# Swapping side chains on an antibody against a complex I assembly factor

A tyrosine sits on a strand of the target, offering a binder both its ring and its backbone, with an arginine on a helix close by. The protein is NADH dehydrogenase [ubiquinone] 1 alpha subcomplex assembly factor 3 from Rhodobacterales, possibly just one domain of it. The binder is an antibody Fv, a pair of heavy-chain and light-chain variable domains.

Target sequence: MEINEVSFNGQPPVDSYGPGFFRVSNIIHKGALFLTLKGSIDWTGLDDLAAIIENKDDYDVVFIGMGKEISPLPKAISNRLEKAGVPFEVMNSPSACRTYNVLLSEERRVGLAVLPI

Starting design: VH: EVQLQESGPSLVKPSQTLSLTCSVTGDSDKDDLWSWIRKFPGNKLEYMGYIDDDGDYYYHPSLKSRISITRDTSKNQYYLQLNSVTTEDTATYYCASGAELVWGAGTTVTVSS VL: DIVLTQSPATLSVTPGDSVSLSCRASQSFGKNLHWYQQKSHESPRLLIKYASELVSGIPSRFSGSGSGTDFTLSINSVETEDFGMYFCQQSLEVPLTFGGGTKLEIK

In silico complex, binder last:
């Protein structure tokens, strides 16, 4: 096991991303990606808020990536997350991946929920 | 360990199509990105694009109308085709795999009349 | 695109000197940065992956550090075989991007 490929809680960083994919632990994930301390979680995107809510105790904040461009989270979604007590920050998916990797490397408890670019 | 070797012409005339082959040997059973990269005179490196194991591809926007990356999984080869070349396309061309790149040996292509 | 800026462009040293080469990123992105050596007429040789992980077979006088935007390759006691070009590469975002390089040359 390479030292830099093992996160402090078994939680992987994003290795790479490009159009339509995220690479995590040398596995290419096509489409949306949700990462917590449990690793990658089956997630179809923002139509599946239950996955984010059910895992809210795994992170102090989840970074939600809205795809290639900066886009606001639909109000119905943000309201539901807020009512469920989910701590989140919204940004485009590249920024979310970068922020997640930086904070994970600083041993912060963070999650990542990103739409493909 | 994956090993990569480029082959193709060293001299191409302007307006023609540059065609290169990357031959892949060794252990390649993980998902990976199969890339083409070129180094211009003056040592500037340019990422041209990739093809992945599913056949999905990416082309750098500056090359998008001229570039094609394809593969033949039965031969463990992937290919670069660059149309309508000019002298500005003179470079050393590398195939490369992964994200922390494993590089081929490189092949120098000169575009001149 | 993540832009990588290397400095200095040229570094002239005497064998035995210790040196540091800099790679600065336009955006903070963690540790997905790799260092290569390229000598004349050779393909790039991976030295350091993920900012600080020394690749098997690379001499221990090479080391890497940094995260986010500022990354350093260090060579303790440069040897004559170390002269050549060094460049950094980020692997997080397609297109993959490269620094402009630092030429390490004999003084």
């Amino acid at each position: 096991m390479e030292i830099n490929e093992v996160s402090f809680n078994g939680q992987p960083p994003v290795d790479s991303y490009g159009p339509g994919f995220f690479r995590v632990s040398n596995i290419i994930h096509k489409g949306a990606l949700f990462l917590t301390l449990k690793g990658s979680i089956d997630w179809t995107g923002l139509d599946d808020l239950a996955a984010i809510i059910e895992n809210k105790d795994d992170y102090d904040v989840v970074f939600i990536g809205m795809g290639k461009e900066i886009s606001p989270l639909p109000k119905a979604i943000s309201n539901r997350l807020e009512k469920a007590g989910v701590p989140f920050e919204v940004m485009n998916s590249p920024s979310a991946c970068r922020t997640y990797n930086v904070l994970l490397s600083e041993e912060r408890r963070v999650g990542l929920a990103v739409l493909p670019i | 360990e994956v090993q990569l070797q480029e082959s193709g012409p060293s001299l191409v005339k302007p307006s023609q199509t540059l065609s290169l082959t990357c031959s892949v040997t060794g252990d390649s059973d993980k998902d990976d990105l199969w890339s083409w990269i070129r180094k211009f005179p003056g040592n500037k490196l340019e990422y041209m694009g990739y093809i992945d194991d599913d056949g999905d591809y990416y082309y750098h926007p500056s090359l998008k109308s001229r570039i094609s990356i394809t593969r033949d999984t039965s031969k463990n080869q992937y290919y670069l085709q660059l149309n309508s070349v000019t002298t500005e396309d003179t470079a050393t061309y590398y195939c490369a795999s992964g994200a922390e790149l494993v590089w081929g040996a490189g092949t120098t292509v000169t575009v001149s009349s | 695109d993540i832009v990588l800026t290397q400095s200095p462009a040229t570094l002239s040293v005497t064998p035995g000197d210790s040196v540091s080469l800099s790679c600065r990123a336009s955006q903070s992105f963690g540790k997905n940065l790799h260092w290569y050596q390229q000598k004349s007429h050779e393909s790039p040789r991976l030295l350091i992956k993920y900012a600080s992980e020394l690749v098997s077979g690379i001499p221990s006088r090479f080391s890497g550090s940094g995260s986010g935007t500022d990354f350093t390759l260090s060579i303790n006691s440069v040897e004559t075989e170390d002269f050549g070009m060094y460049f950094c590469q980020q692997s997080l975002e397609v297109p993959l991007t490269f620094g402009g390089g630092t030429k390490l040359e004999i003084k």

All structures and binding changes here are computed predictions, not experimental observations. Residues are numbered sequentially along each chain, not by an antibody scheme.

At the start, light-chain CDR-L3 makes backbone hydrogen bonds with that tyrosine, target Tyr17, and joins CDR-L1 around target Arg98. The heavy chain covers target Pro19, Phe21 and Ile28, while its CDR-H2 aspartates pair with target Lys30. A script chooses the swaps, and each candidate is built on and compared with the current lead, the best design so far.

## Light-chain L92M and E93D

Both swaps fall in CDR-L3. Light-chain Leu92 rests against target Val14, Tyr17 and Arg98 and shares a backbone hydrogen bond with Tyr17. Light-chain Glu93 touches and hydrogen-bonds to that tyrosine and forms a salt bridge with target Arg98.

With the starting design as the baseline, the pair sharply lowers predicted affinity and is dropped. Met92 keeps the leucine's contacts and adds target Cys97, but Asp93 merely lies against the tyrosine. Aspartate, a carbon shorter, probably cannot reach the glutamate's polar partners, although this candidate cannot separate the two swaps.

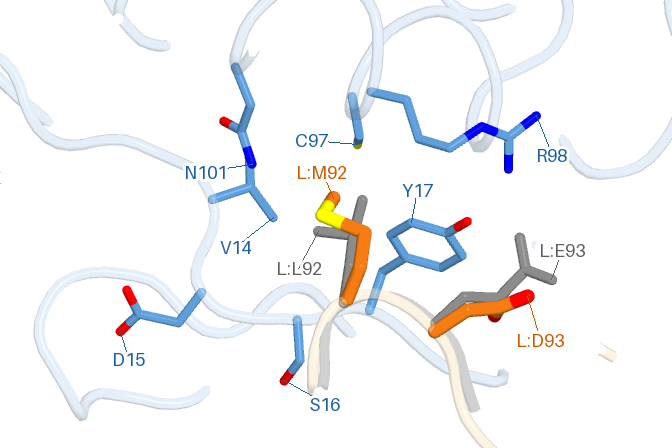
Light-chain L92M and E93D, with old side chains in gray, new ones in orange, and target residues including Val14, Tyr17, Cys97 and Arg98 in blue. Only one of the repeated predictions is pictured each time, with dashes for its possible hydrogen bonds; the text counts only contacts that most of the models share.

## Light-chain L92F

An aromatic ring replaces the leucine lying against target Val14, Tyr17 and Arg98. Introduced into the binder, L92F gives a severely compromised predicted affinity, so leucine stays.

The complex cannot be modelled reliably, leaving no contacts to inspect. The ring may be too bulky for a spot where the two backbones meet.

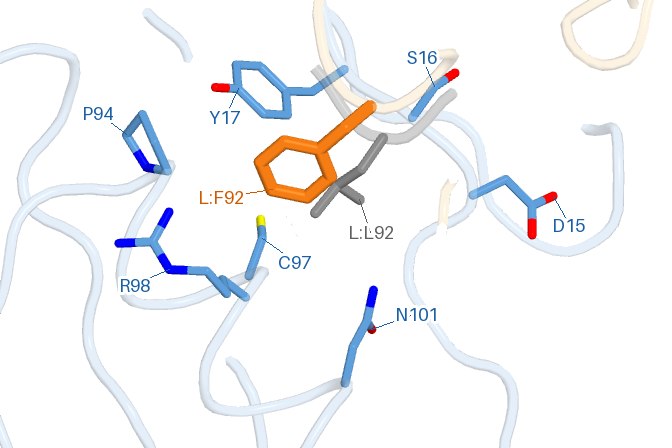
Light-chain L92F near target Tyr17, Pro94, Cys97 and Arg98.

## Light-chain F29K

In CDR-L1, light-chain Phe29 leans on target Arg98, and here it becomes lysine. This variant's computed affinity is far lower than the current lead's, and it is set aside.

Lys29 finds no lasting partner. Light-chain Asn32 also loses its hydrogen bond to the target Val14 backbone, while heavy-chain Lys30 picks up target Asn26. An aromatic face suits arginine's flat, charged group, so the likely cost is lost packing, perhaps compounded by repulsion between positive charges.

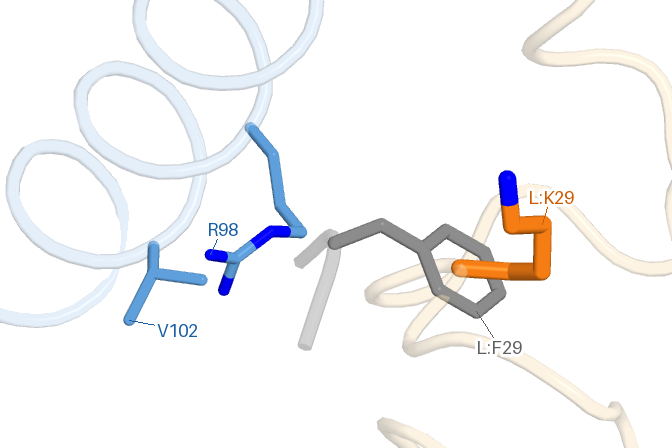
Light-chain F29K with target Arg98 and Val102.

## Light-chain E93I

Isoleucine takes the place of the glutamate that links target Tyr17 and Arg98. The prediction is that E93I greatly weakens binding, and the current lead stands.

No dependable binding arrangement emerges. Isoleucine's side chain can form neither a hydrogen bond nor a salt bridge, which plausibly accounts for the loss.

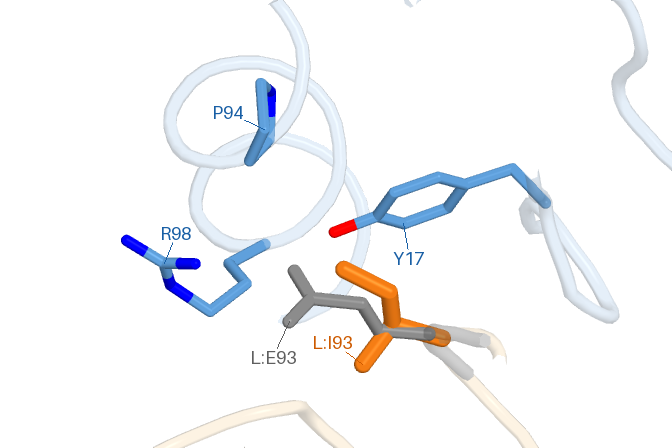
Light-chain E93I with target Tyr17, Pro94 and Arg98.

## Light-chain E93M

The same glutamate, bonded to target Tyr17 and Arg98, now becomes methionine, which is long, flexible and uncharged. For the E93M variant, the modelled strength of binding shrinks dramatically, so glutamate remains.

Met93 still touches the tyrosine, but the hydrogen bond and salt bridge are gone. A new contact between heavy-chain Lys30 and target Asn26 does not compensate. Together with the aspartate and isoleucine results, this suggests that the position needs both reach and negative charge.

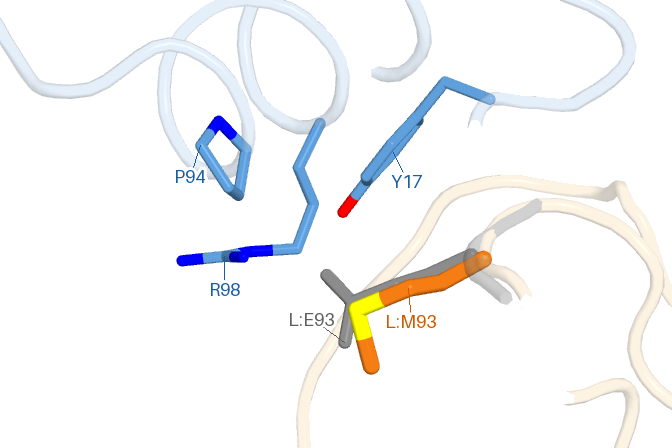
Light-chain E93M beside target Tyr17, Pro94 and Arg98.

## Light-chain K49R and L92Y

Light-chain Lys49, a framework residue with no consistent target contact, becomes arginine. Light-chain Leu92, set against target Val14, Tyr17 and Arg98, becomes tyrosine. Against the current lead, the pair lowers predicted affinity and is not kept.

The antibody now docks differently. Arg49 hydrogen-bonds to the backbone of target Thr44 and forms a salt bridge with target Asp47. Tyr92 meets target Pro72 and Lys75, pairing backbones with the latter. As with phenylalanine, a ring may fit the original site poorly, but either swap could drive the move. New contacts need not repay the loss of old ones.

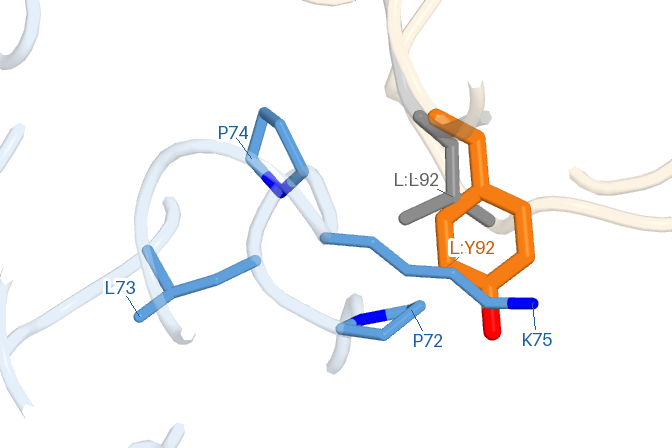
Light-chain L92Y with target Pro72 through Lys75, the old binder laid onto the new pose.

## Heavy-chain D52Q

Heavy-chain Asp52 in CDR-H2 forms a salt bridge with target Lys30, as do its loop neighbors Asp54 and Asp56. Once in the binder, D52Q gives an improved predicted affinity, and this candidate becomes the current lead.

Gln52 holds the lysine through a hydrogen bond. Elsewhere, heavy-chain Ala99 settles against target Arg23, light-chain Lys31 meets target Ser105, and light-chain Asn32 hydrogen-bonds to target Asn101. A neutral amide may ease the crowding of negative charge in the loop while still serving the lysine. The distant gains hint that the whole antibody shifts a little.

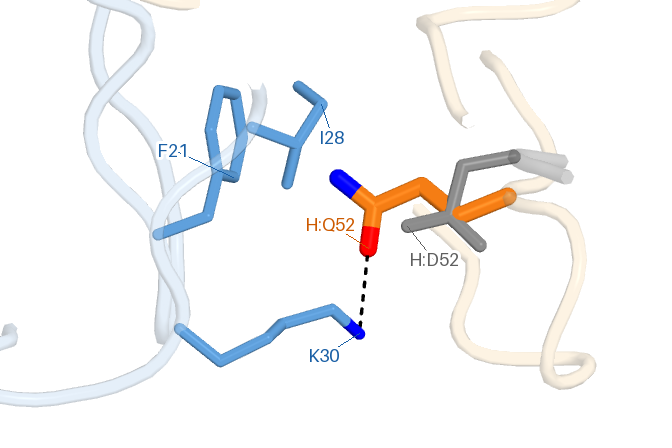
Heavy-chain D52Q with target Phe21, Ile28 and Lys30.

## Heavy-chain D31N

Heavy-chain Asp31 in CDR-H1 lies against target Ile28, and asparagine keeps its shape while removing its charge. The expectation is that D31N leaves binding about unchanged, and it is not carried forward.

Asn31 only grazes the isoleucine. Charge seems to matter little here, which is reasonable beside a hydrocarbon side chain.

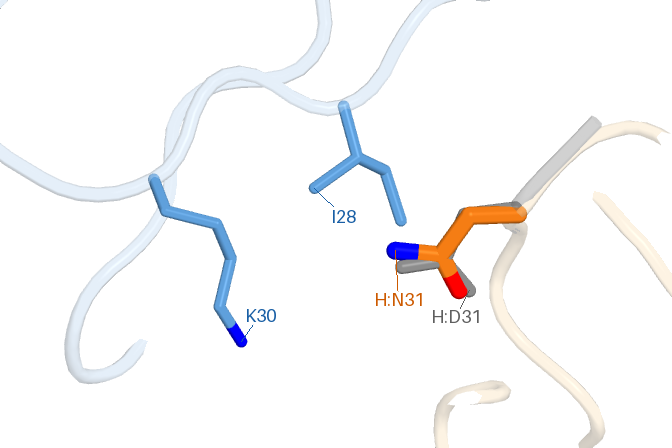
Heavy-chain D31N near target Ile28 and Lys30.

## Heavy-chain D31E

This swap keeps the charge of the aspartate on target Ile28 and adds a carbon. For the D31E variant, predicted binding strength falls, so aspartate stays.

Glu31 leaves the isoleucine to heavy-chain Asp32 and just brushes target Arg23. Heavy-chain Leu33 loses target Phe21, heavy-chain Ala99 loses target Arg23, and light-chain Asn32 gives up its bond to target Asn101. Since asparagine is tolerated, the extra length probably unsettles the fit.

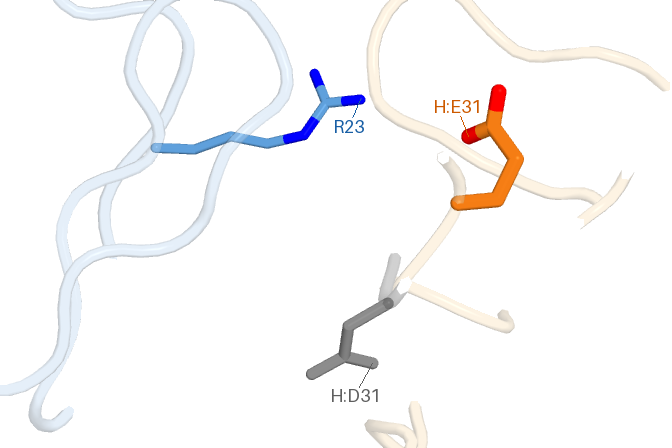
Heavy-chain D31E with target Arg23, the old binder superimposed on the new pose.

## Light-chain F29M

Methionine replaces the phenylalanine resting on target Arg98. Relative to the current lead, F29M steeply lowers computed affinity and is discarded.

The antibody's placement is too uncertain to read contacts from. Still, both a charged and a nonpolar flexible side chain fare badly here, suggesting that the flat ring itself matters.

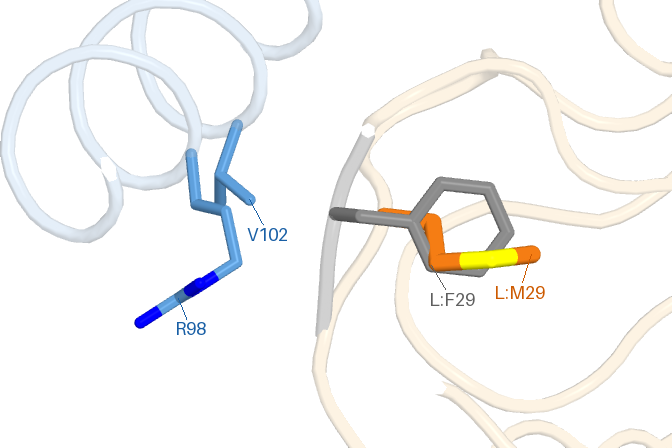
Light-chain F29M with target Arg98 and Val102, the variant laid onto the earlier design's pose.

## Light-chain L92I

The leucine touching target Val14, Tyr17 and Arg98 becomes its isomer, which branches closer to the backbone. Introduced into the binder, L92I yields a better predicted affinity and joins heavy-chain D52Q in the current lead.

Ile92 keeps target Val14 and Tyr17, backbone hydrogen bond included, but lets go of Arg98. Heavy-chain Lys30 gains a hydrogen bond to the target Asn26 backbone, while light-chain Val94 stops packing against target Tyr17. These contacts do not clearly explain the gain. Isoleucine favors an extended backbone, so it may steady the pairing with the target strand without the bulk of a ring.

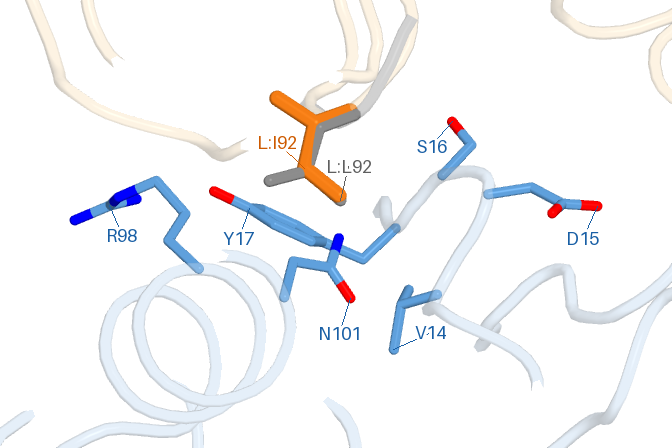
Light-chain L92I among target Val14, Ser16, Tyr17 and Arg98.

## Light-chain S28Y

Light-chain Ser28 in CDR-L1, which only skims target Arg98 and Val102, becomes tyrosine. The variant's modelled affinity is lower than the current lead's, and serine is retained.

Tyr28 hydrogen-bonds to the arginine through its backbone, but heavy-chain Lys30 loses its bond to target Asn26. The ring gains no clear packing of its own and may nudge the antibody out of position.

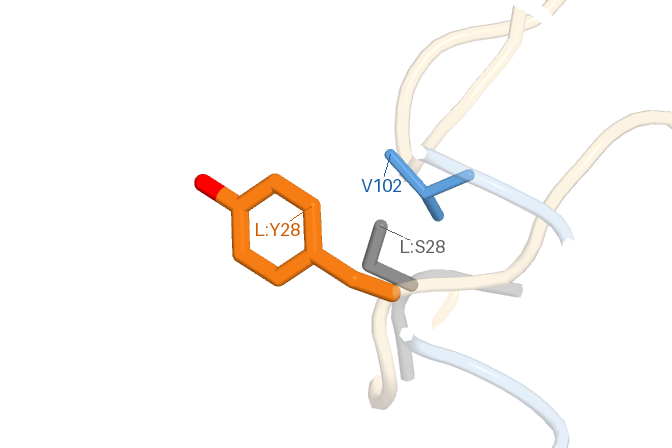
Light-chain S28Y with target Val102.

## Heavy-chain G98D and A99S

In CDR-H3, heavy-chain Gly98 makes glancing contact with target Arg23, and heavy-chain Ala99 sits against it. They become aspartate and serine. The prediction is that the pair strengthens binding, and both swaps enter the current lead.

Both new residues only brush that arginine, with Ser99 also grazing target Asn26. Heavy-chain Leu33 comes off target Ile28, and hydrogen bonds disappear between heavy-chain Lys30 and target Asn26 and between light-chain Ser91 and target Ser16. The contacts leave the gain unexplained. Negative charge near the arginine could help, but neither swap can be credited alone.

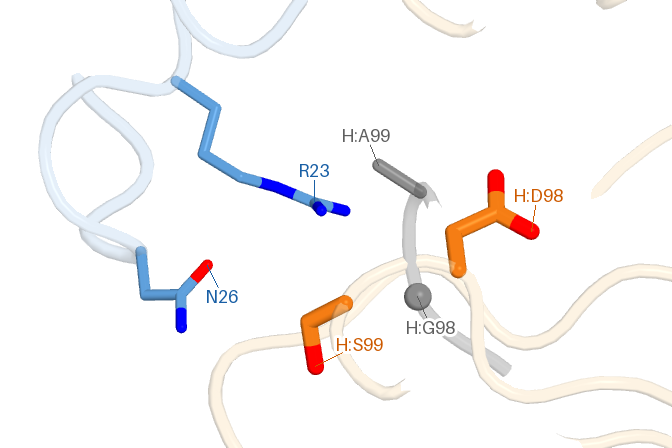
Heavy-chain G98D and A99S with target Arg23 and Asn26, the old binder laid onto the new pose.

## Light-chain E93I in a new background

Isoleucine again replaces the glutamate bonded to target Tyr17 and Arg98, now alongside the accumulated swaps. For this variant, expected binding strength shrinks drastically, and glutamate stays.

Once more there is no trustworthy model of the complex. The changes elsewhere apparently cannot replace the glutamate's polar interactions.

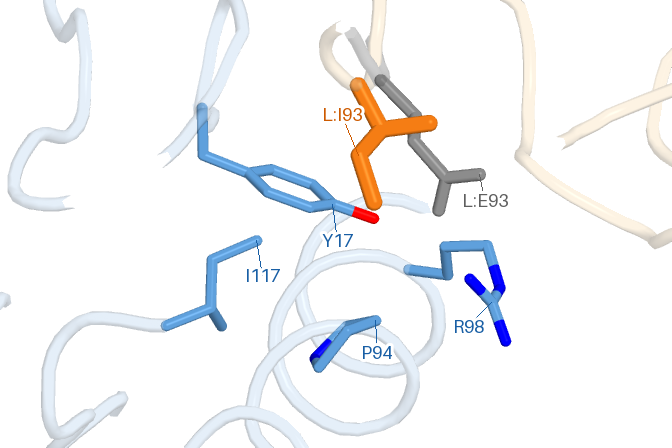
Light-chain E93I with target Tyr17, Pro94, Arg98 and Ile117.

## Light-chain E53L

Light-chain Glu53 in CDR-L2, lying against target Ile3 and Asn4, becomes leucine. With the current lead as the baseline, E53L keeps predicted affinity about level and is not adopted.

Leu53 makes only faint contact with target Ile3 and Glu5. This contact near the target's N-terminus probably contributes little with either side chain.

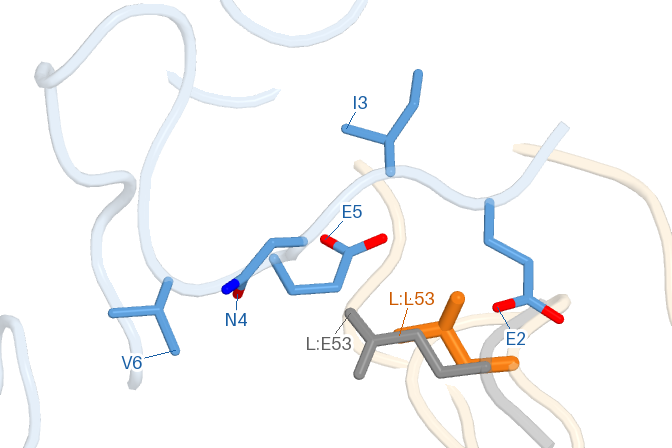
Light-chain E53L alongside target Glu2 through Val6.

## The resulting design

The best design carries heavy-chain D52Q, G98D and A99S with light-chain L92I. It is predicted to bind far better than the start, and its interface is modelled with confidence.

Final design: VH: EVQLQESGPSLVKPSQTLSLTCSVTGDSDKDDLWSWIRKFPGNKLEYMGYIQDDGDYYYHPSLKSRISITRDTSKNQYYLQLNSVTTEDTATYYCASDSELVWGAGTTVTVSS VL: DIVLTQSPATLSVTPGDSVSLSCRASQSFGKNLHWYQQKSHESPRLLIKYASELVSGIPSRFSGSGSGTDFTLSINSVETEDFGMYFCQQSIEVPLTFGGGTKLEIK

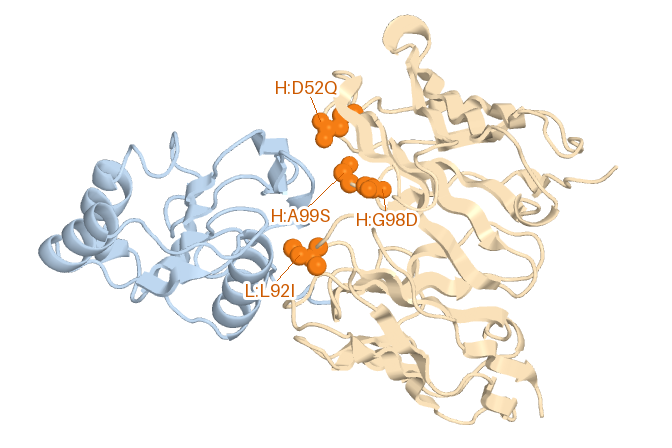
The whole final complex, with the target in pale blue, the binder in pale orange, and side chains that differ from the start as orange spheres.

## What this target wants from a binder

The predictions favor a light chain anchored on target Tyr17 and Arg98. They call for glutamate at light-chain 93, long and charged enough to engage both, and phenylalanine at light-chain 29 against the arginine. Light-chain 92 does best with a compact aliphatic side chain, especially isoleucine. Its backbone and that of light-chain Val94 hydrogen-bond to the tyrosine's backbone.

On the heavy chain, the favored design meets target Lys30 with neutral Gln52 and acidic Asp54 and Asp56. Heavy-chain Leu33 and Tyr50 cover target Phe21, and heavy-chain Tyr58 covers target Pro19, though no swap tests them. Near target Arg23, which ends up in a salt bridge with heavy-chain Asp32, heavy-chain Asp98 and Ser99 are favored as a pair. Heavy-chain 31 accepts aspartate or asparagine, and light-chain 53 accepts glutamate or leucine.

The predictions argue against aromatic rings at light-chain 92, tyrosine at light-chain 28 and the longer glutamate at heavy-chain 31. They also weigh heavily against giving up the ring of light-chain Phe29 or the carboxylate of light-chain Glu93.